Student: The target is a bacterial monooxygenase: MTTVLLQIDFPSQGPWKEEMSQAYAGLARQIADEPGLLWKIWTEDEAQGIAGGVYLFTDRTHAQDYLTRHEARLAGFGVTDIRARILDVNFPLSAQTQAPVR
The starting antibody Fv is: VH: EVQLVQSGAEVKKPGESLKISCKGSGYIFSTYLIGWVRQMPGKGLEWMGIIILINGDTRYSPSFQGQVTISADKSITTAYLQWSSLKASDTAMYYCARIAYGSAEEFLHWGQGTLVTVSS VL: DIVMTQTPLSSPVTLGQPASISCRSSQSLDEKMLALLIYWLQQRPGQPPRLLIYEGSNRASGVPDRFSGSGAGTDFTLKISRVEAEDVGVYYCMQLLNLQLTFGGGTKVEIK

Backbone model:
């Protein structure tokens, strides 16, 4: 299996919910064209002040390249305490649980 | 479409107060940064400071700390730049800019500018 | 604070010839990360600035492909491969880090 999962989360003061969707629609279109990206799930927790995403990439190189660019963007806006992981996917187990790994 | 519409040109005397405005409209009322930039006649761009619209926090360039006040009214999506006592050296074009976390190509939008002239 | 040093101050160019504008950042971040924090602006006479290049090398929407951005270390370059009359104006490099904007001093491009 060459696909990898990228998990990112970081502290955020918003926006949340529909306001988040409106604010980031342009970024979402840009991310949809990322090399090697298969999909992204956008995540948010207003109560804890956490934003982020879970991404599936075709390979680790594309995931790492995206992460570098995204970390730079976040640093521009003063975000610290970014948590990021690039993980291999266990395809047999994920397939058993109907994961969208392709 | 994102638009930033600034208040009209001002002609003032030294010592007078002034408050100029920057009204945002269009798709993204949820921008959380509005920045102010000064351009003195024939000179380059100078960052003055920003306001984070979500919580009202301000960050000033050291050169402008204590010289101006940046504020906003979220209910009308308007940011303000104000002086309590203008000087002749405040004569300049003032731009507001929306700085959005999000799409990098939509990262930065500019108002049309407000010319402030301070003379006796 | 971060200083962005931009050269030349003025770049008179014959129509159809290239122009090259340099910007140096005083920031001491990793070179790859630093390159991604660099933006280029164009200000045509009598107009507000507009974004040309974001994250070092990406053209903003509607920017012709004759504009390109690149960098190595702390030095960054905007190139115009063939200058056209509409390219007259002042060009600025810019950096955003930790909610602070820093502008270069500007380079005036004009037709000679």
């Amino acid at each position: 299996m060459t696909t990898v999962l990228l998990q990112i989360d970081f502290p955020s003061q918003g926006p949340w919910k529909e306001e988040m969707s409106q604010a980031y629609a342009g970024l979402a279109r840009q991310i949809a064209d990322e090399p090697g990206l298969l999909w992204k799930i956008w995540t948010e927790d207003e109560a804890q002040g956490i934003a982020g995403g879970v991404y599936l990439f075709t390979d680790r190189t594309h995931a790492q390249d995206y992460l570098t660019r995204h970390e730079a963007r976040l640093a521009g806006f003063g975000v610290t305490d970014i948590r990021a992981r690039i993980l291999d996917v266990n395809f047999p187990l994920s397939a058993q649980t109907q994961a969208p790994v392709r | 479409e994102v638009q930033l519409v600034q208040s009209g040109a001002e002609v003032k005397k030294p010592g007078e107060s002034l408050k100029i405005s920057c009204k945002g409209s269009g798709y993204i009322f949820s921008t959380y940064l509005i920045g102010w930039v000064r351009q003195m006649p024939g000179k380059g761009l100078e960052w003055m400071g920003i306001i984070i619209l979500i919580n009202g926090d301000t960050r000033y360039s050291p050169s402008f700390q204590g010289q101006v006040t940046i504020s906003a009214d979220k209910s009308i999506t308007t940011a303000y730049l104000q002086w309590s006592s203008l000087k002749a050296s405040d004569t300049a074009m003032y731009y507001c800019a929306r700085i959005a976390y999000g799409s990098a190509e939509e990262f930065l939008h500019w108002g049309q500018g407000t010319l402030v002239t301070v003379s006796s | 604070d971060i200083v962005m040093t931009q050269t030349p101050l003025s770049s008179p160019v014959t129509l159809g010839q290239p122009a090259s504008i340099s910007c140096r950042s005083s920031q001491s971040l990793d070179e790859k990360m630093l390159a991604l924090l660099i933006y280029w602006l164009q200000q045509r006479p009598g107009q507000p600035p507009r974004l040309l290049i974001y994250e070092g090398s990406n053209r903003a929407s509607g920017v012709p492909d004759r504009f390109s951005g690149s960098g190595a270390g702390t030095d960054f370059t905007l190139k115009i491969s063939r200058v056209e009359a509409e390219d007259v104006g002042v060009y600025y490099c810019m950096q955003l880090l930790n909610l602070q904007l820093t502008f270069g001093g500007g380079t005036k491009v004009e037709i000679k």

Tutor: The structures and binding effects here are predictions, not measurements, and may be mistaken.

Student: Numbering each chain sequentially, what does VH T31V do in the first round?

Tutor: This CDR-H1 threonine has no stable contact with the target. Valine is favored by the calculation, and this design becomes the reference for comparison. It meets target E19, Q22 and A23, so a methyl probably suits that helix surface better than a hydroxyl.

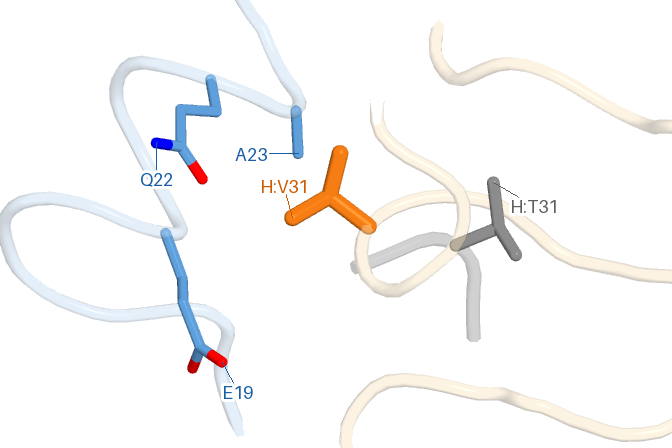
VH T31V beside target E19, Q22 and A23, with the old side chain gray, the new orange and the target blue. These views use one predicted model apiece and draw its polar contacts as dashes; the text counts only contacts that most of the models share.

Student: What about VH I54R/VL N98V?

Tutor: The isoleucine rests on target P15 and E19, while the asparagine touches target G78 and forms backbone hydrogen bonds with A75 and G76. The pair is inferior by the score. Arginine gains a salt bridge to E19 and a bond to the target's Q13 backbone, and valine keeps the backbone bonds. Lost packing may outweigh the polar gains, but either mutation could be responsible.

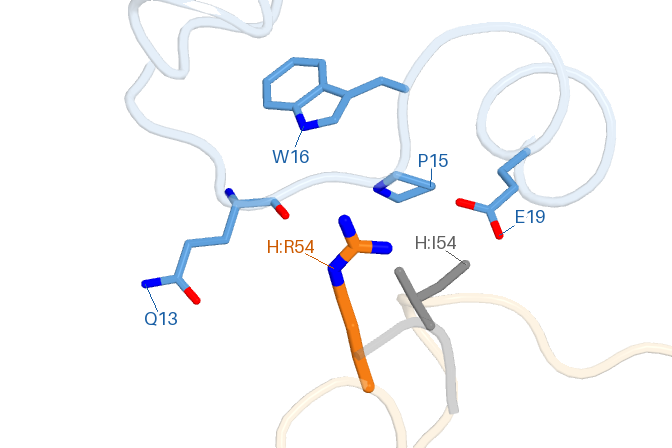
VH I54R near target Q13, P15 and E19.

Student: And VH A104P, in CDR-H3?

Tutor: Alanine only grazes target Q30. Proline is expected to enhance affinity and joins the reference. Its ring lies against target L27 and Q30, plausibly filling space while stiffening the loop.

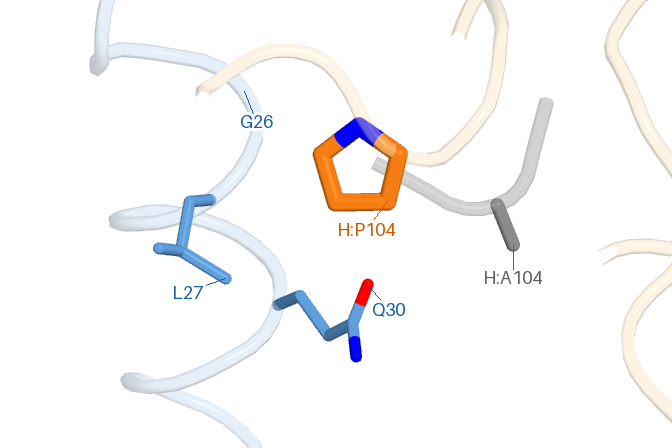
VH A104P with target G26, L27 and Q30.

Student: How does VL Y54T/N98Y fare?

Tutor: The framework tyrosine brushes target Q30, and the asparagine bonds to the backbone of target A75 and G76. The score is essentially unchanged, so the reference stays. Threonine makes no lasting contact, while the new tyrosine leans on A75 and keeps only that backbone bond. Gains and losses may cancel.

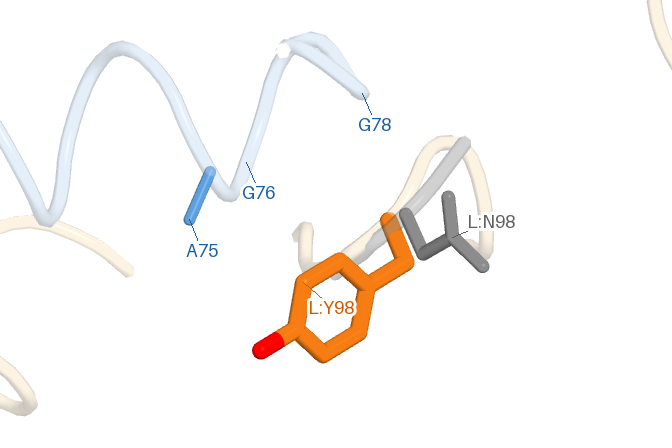
VL N98Y by target A75, G76 and G78.

Student: What happens with VH Y101P/S103D?

Tutor: The tyrosine sits against target F77, and the serine hardly reaches target A23. The calculation strongly favors this pair, and both are kept. Proline still meets F77, which VH I99 now touches again, and aspartate skims target A23, G26 and L27. Such modest changes suggest a benefit from loop shape, though this round cannot divide the credit.

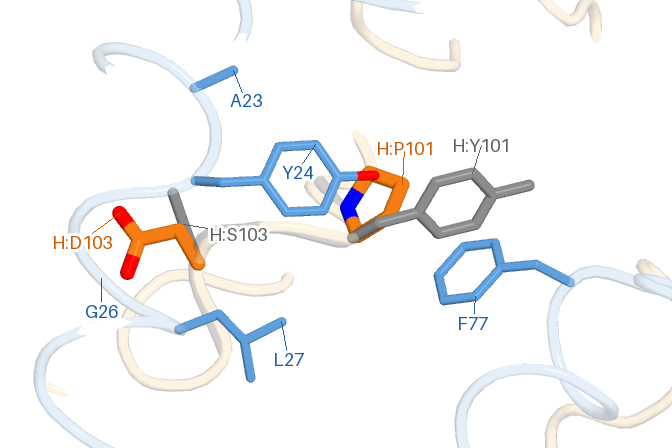
VH Y101P/S103D among target A23, G26, L27 and F77.

Student: What of VL L97I?

Tutor: This CDR-L3 leucine contacts target A75. The calculation has no real preference, so leucine remains. Isoleucine only brushes target A75 and G76, suggesting that the leucine's contact contributes little.

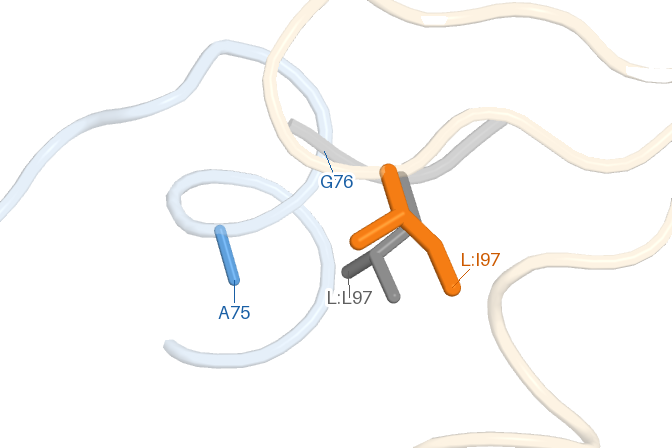
VL L97I beside target A75 and G76.

Student: And VH P101F?

Tutor: Proline lies against target F77. Replacing it is expected to reduce affinity, even though phenylalanine reaches both F77 and target Y24. The contacts don't explain that, but proline's restricted backbone may matter more than a larger surface.

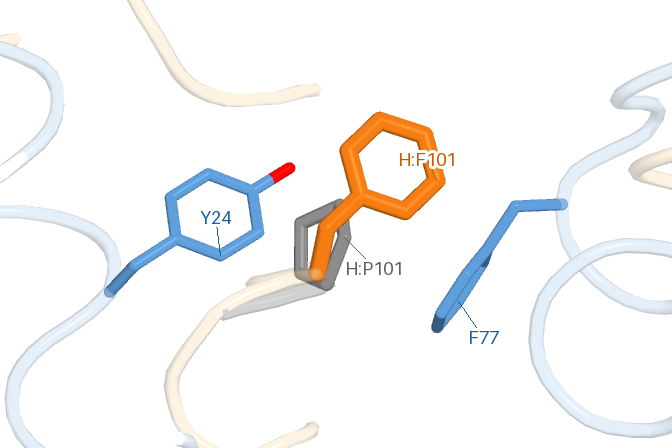
VH P101F with target Y24 and F77.

Student: Next door, what does VH G102E do?

Tutor: Glycine shares a backbone hydrogen bond with target L27. Glutamate is far inferior by the score. It presses on target Y24 and L27, but the bond disappears and VH P104 loses its contact with L27. A side chain probably keeps the loop from approaching the helix closely.

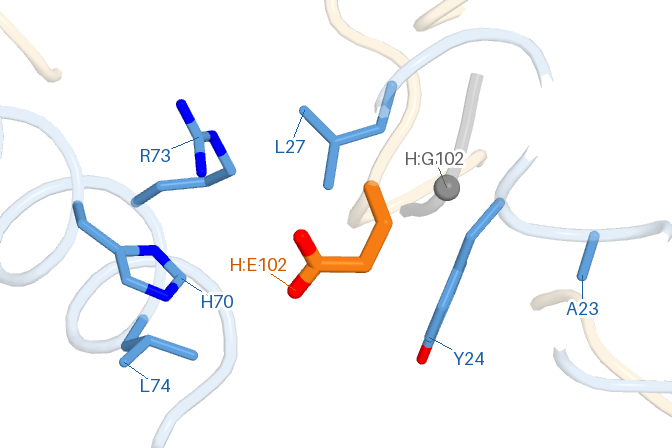
VH G102E among target Y24, L27 and R73.

Student: How about VH G102R/P104L/F107M?

Tutor: In the reference, glycine bonds to target L27, proline touches L27 and Q30, and phenylalanine meets F77. The combination is heavily disfavored by the calculation. Arginine contacts target Y24 and L27 without the backbone bond, leucine shifts to target R73, and methionine stays on F77. Losing glycine is a likely cause, given the previous round, although the other mutations may contribute.

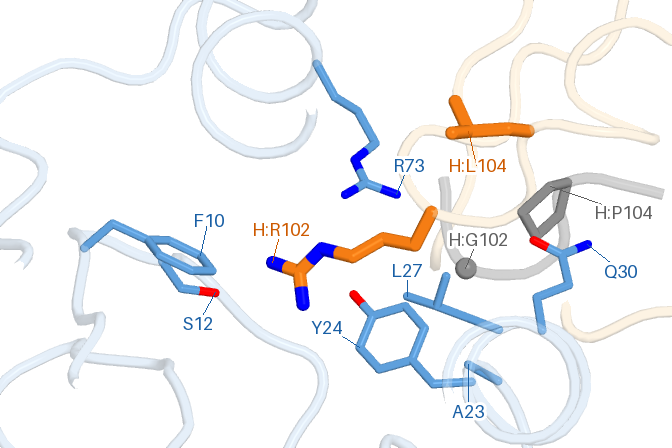
VH G102R/P104L near target Y24, L27, Q30 and R73.

Student: And VH V31I/P101E/G102L?

Tutor: Valine now touches target P15 and E19, with proline on F77 and glycine bonded to L27. This set is expected to reduce affinity sharply. Isoleucine meets target P15 and A23, glutamate keeps F77, and leucine reaches Y24. The backbone bond is gone again. Acidic, basic and nonpolar replacements all lose it, which points to size or backbone geometry rather than charge.

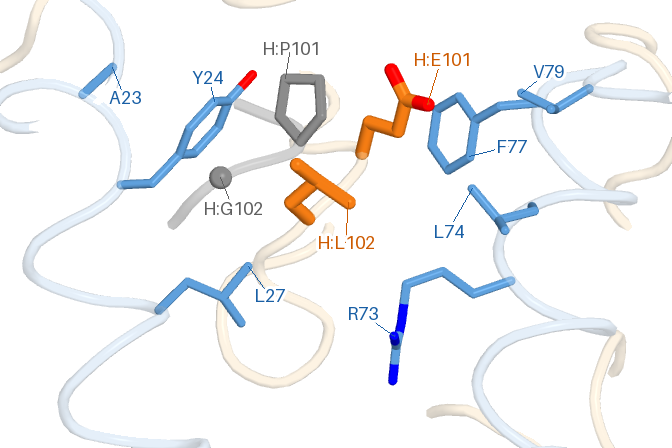
VH P101E/G102L around target Y24, L27 and F77.

Student: What comes of VL L96T?

Tutor: Leucine covers target G76 and F77. By the score, threonine is markedly inferior. It scarcely reaches G76 and loses F77, and CDR-H2 also gives up packing at target Q13 and G14. A short, polar side chain seems unable to shield this hydrophobic patch.

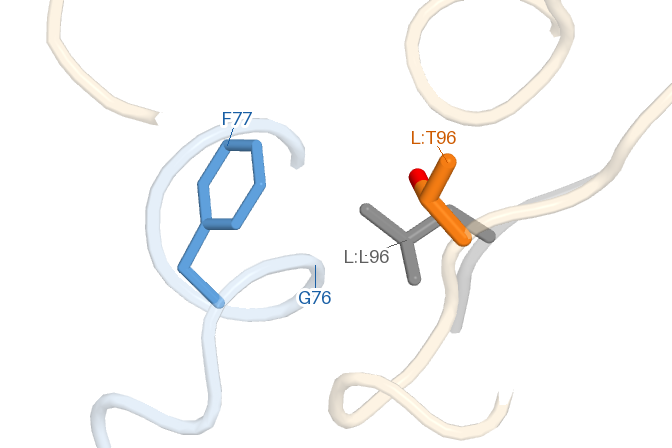
VL L96T next to target G76 and F77.

Student: What about VH I54F/VL M33I?

Tutor: The isoleucine lies along target Q13, G14 and P15, and the methionine touches target A72. The calculation disfavors the pair. Both new residues keep those partners, so the contacts offer no clear reason, and neither mutation can be singled out.

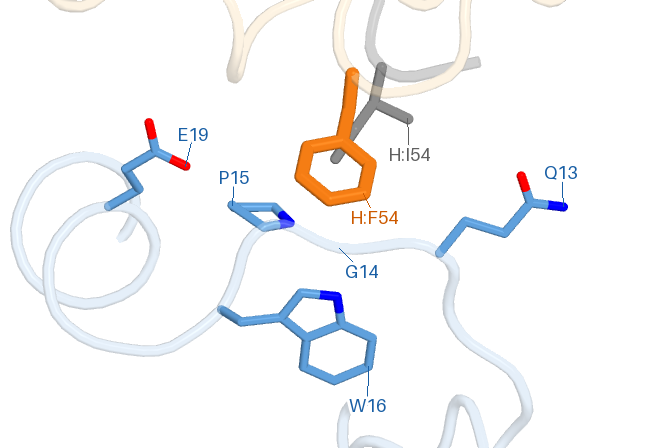
VH I54F along target Q13, G14 and P15.

Student: And VL L99I?

Tutor: Leucine touches target F77 and bonds through its backbone to G76. The result is about level by the score, leaving the reference as it is. Isoleucine preserves both interactions, so branching appears unimportant here.

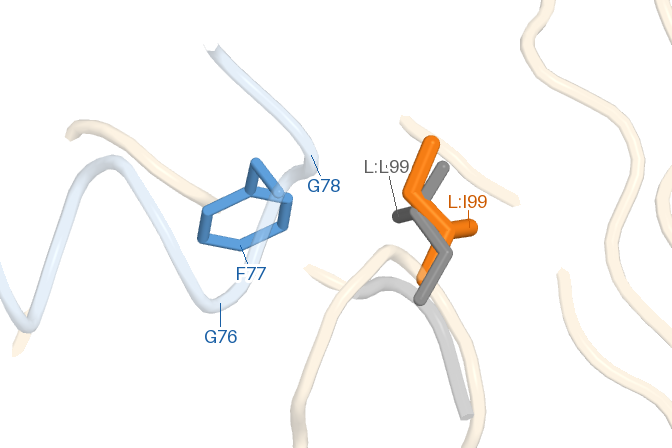
VL L99I with target G76, F77 and G78.

Student: How does VH I54E compare?

Tutor: It replaces the isoleucine lying on the target's Q13 to P15 loop, and is expected to reduce affinity. That packing vanishes, and the new carboxylate sits near target E19, where repulsion is likely. Yet the designs with arginine or phenylalanine here also rank lower, so isoleucine's compact, nonpolar shape may matter too.

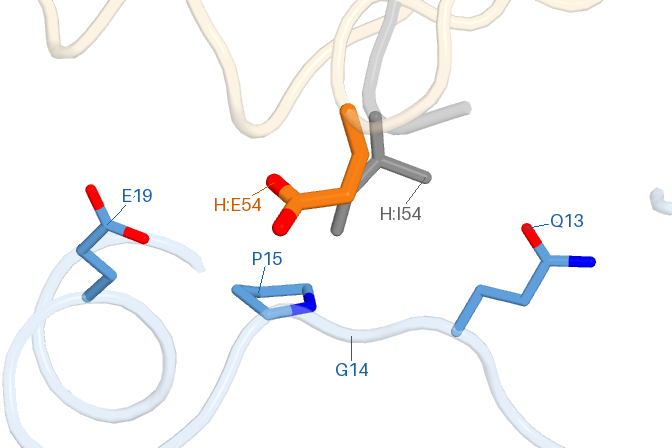
VH I54E near target Q13, P15 and E19.

Student: What does VH P101T/VL N98S give?

Tutor: Proline contacts target F77, while asparagine bonds to the backbone of target A75 and G76 and touches G78. This variant is inferior by the score. Threonine keeps F77 and hydrogen-bonds to target Y24, but VH I99 loses F77. Serine retains the backbone bonds without touching G78. A looser CDR-H3 would fit, though the two effects aren't separated.

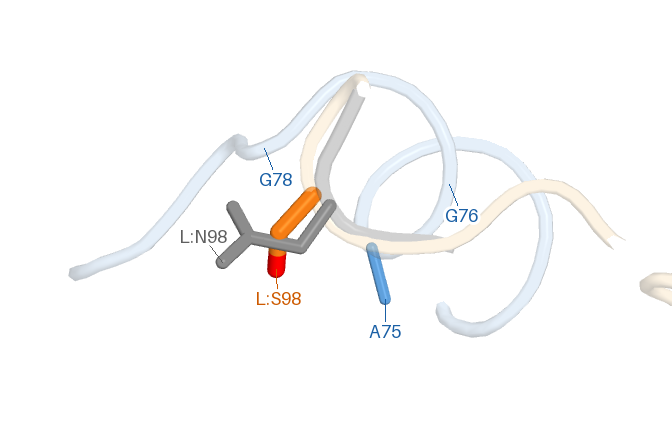
VL N98S beside target A75, G76 and G78.

Student: And VL E55R, in CDR-L2?

Tutor: Glutamate forms a salt bridge with target R73 and a hydrogen bond with Q30. Reversing the charge is disfavored by the calculation. Arginine still bonds to Q30, but the bridge is lost, and new hydrogen bonds from VH P101 and VL Y54 apparently cannot make up for it.

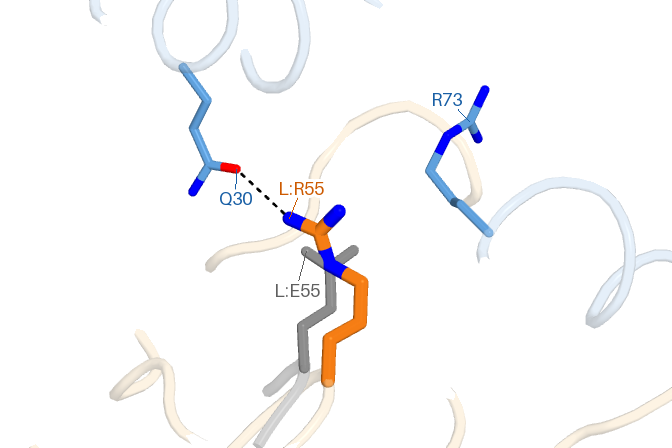
VL E55R with target Q30 and R73.

Student: What happens with VL L36Y/L96F/L97F?

Tutor: The first leucine touches target R69 and A72, the second G76 and F77, and the third A75. The aromatic trio is superior by the score and becomes the reference. Each ring keeps its predecessor's partners, and VH P101 gains contact with target Y24. Broader side chains may cover the helix's small alanines and glycine more fully, but no single mutation can take the credit.

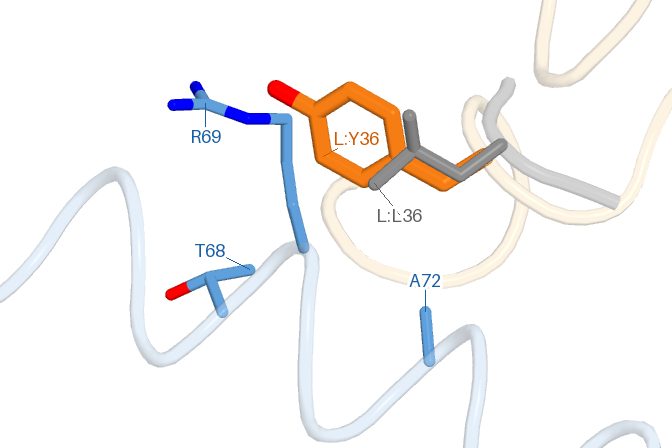
VL L36Y by target T68, R69 and A72.

Student: From there, what about VL Y36F?

Tutor: Tyrosine rests on target R69 and A72. Predicted affinity barely moves, so tyrosine stays. Phenylalanine makes the same contacts, implying that the hydroxyl is dispensable.

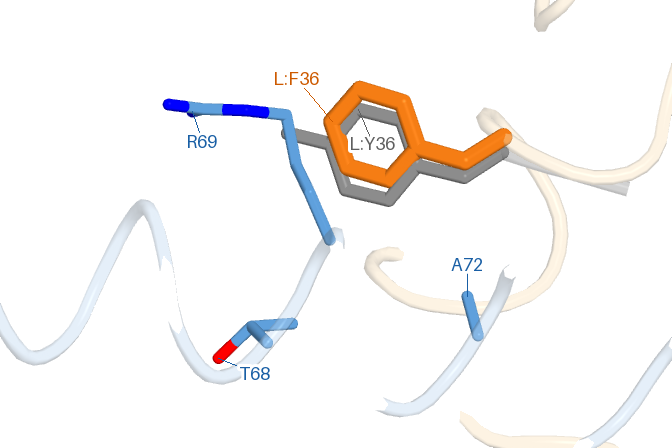
VL Y36F by target T68, R69 and A72.

Student: Which design ranks highest overall?

Tutor: The one carrying VH T31V/Y101P/S103D/A104P and VL L36Y/L96F/L97F. It is far superior to the start by the score, and its interface is predicted with confidence. Its sequence is: VH: EVQLVQSGAEVKKPGESLKISCKGSGYIFSVYLIGWVRQMPGKGLEWMGIIILINGDTRYSPSFQGQVTISADKSITTAYLQWSSLKASDTAMYYCARIAPGDPEEFLHWGQGTLVTVSS VL: DIVMTQTPLSSPVTLGQPASISCRSSQSLDEKMLAYLIYWLQQRPGQPPRLLIYEGSNRASGVPDRFSGSGAGTDFTLKISRVEAEDVGVYYCMQFFNLQLTFGGGTKVEIK

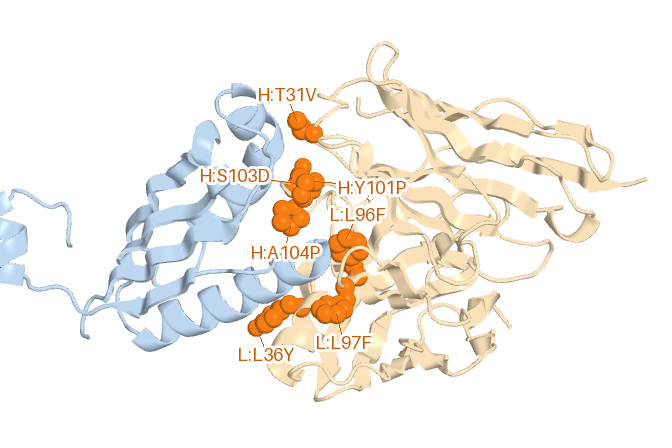
The final complex, with the target pale blue, the binder pale orange and side chains that differ from the start as orange spheres.

Student: So what does this target want from a binder?

Tutor: The predictions favor a hydrophobic enclosure for target F77, built from VH L33, I99, P101 and F107 with VL F96 and L99. VL position 96 in particular seems to need nonpolar bulk. Aromatics at VL 36, 96 and 97 are favored as a group along that helix, where VL N98 and L99 supply backbone bonds and acidic VL E55 pairs with target R73.

Against the target helix bearing Y24 and L27, they favor prolines at VH 101 and 104, with VH D103 carried along and VH G102 making the close backbone bond. Branched, nonpolar VH V31 and I54 suit the surface around target P15.

They argue most strongly against a side chain at VH 102 or a small polar one at VL 96, and also against a charge at VH 54 or a positive one at VL 55. Extra contacts are not expected to help if they cost the close fit of CDR-H3.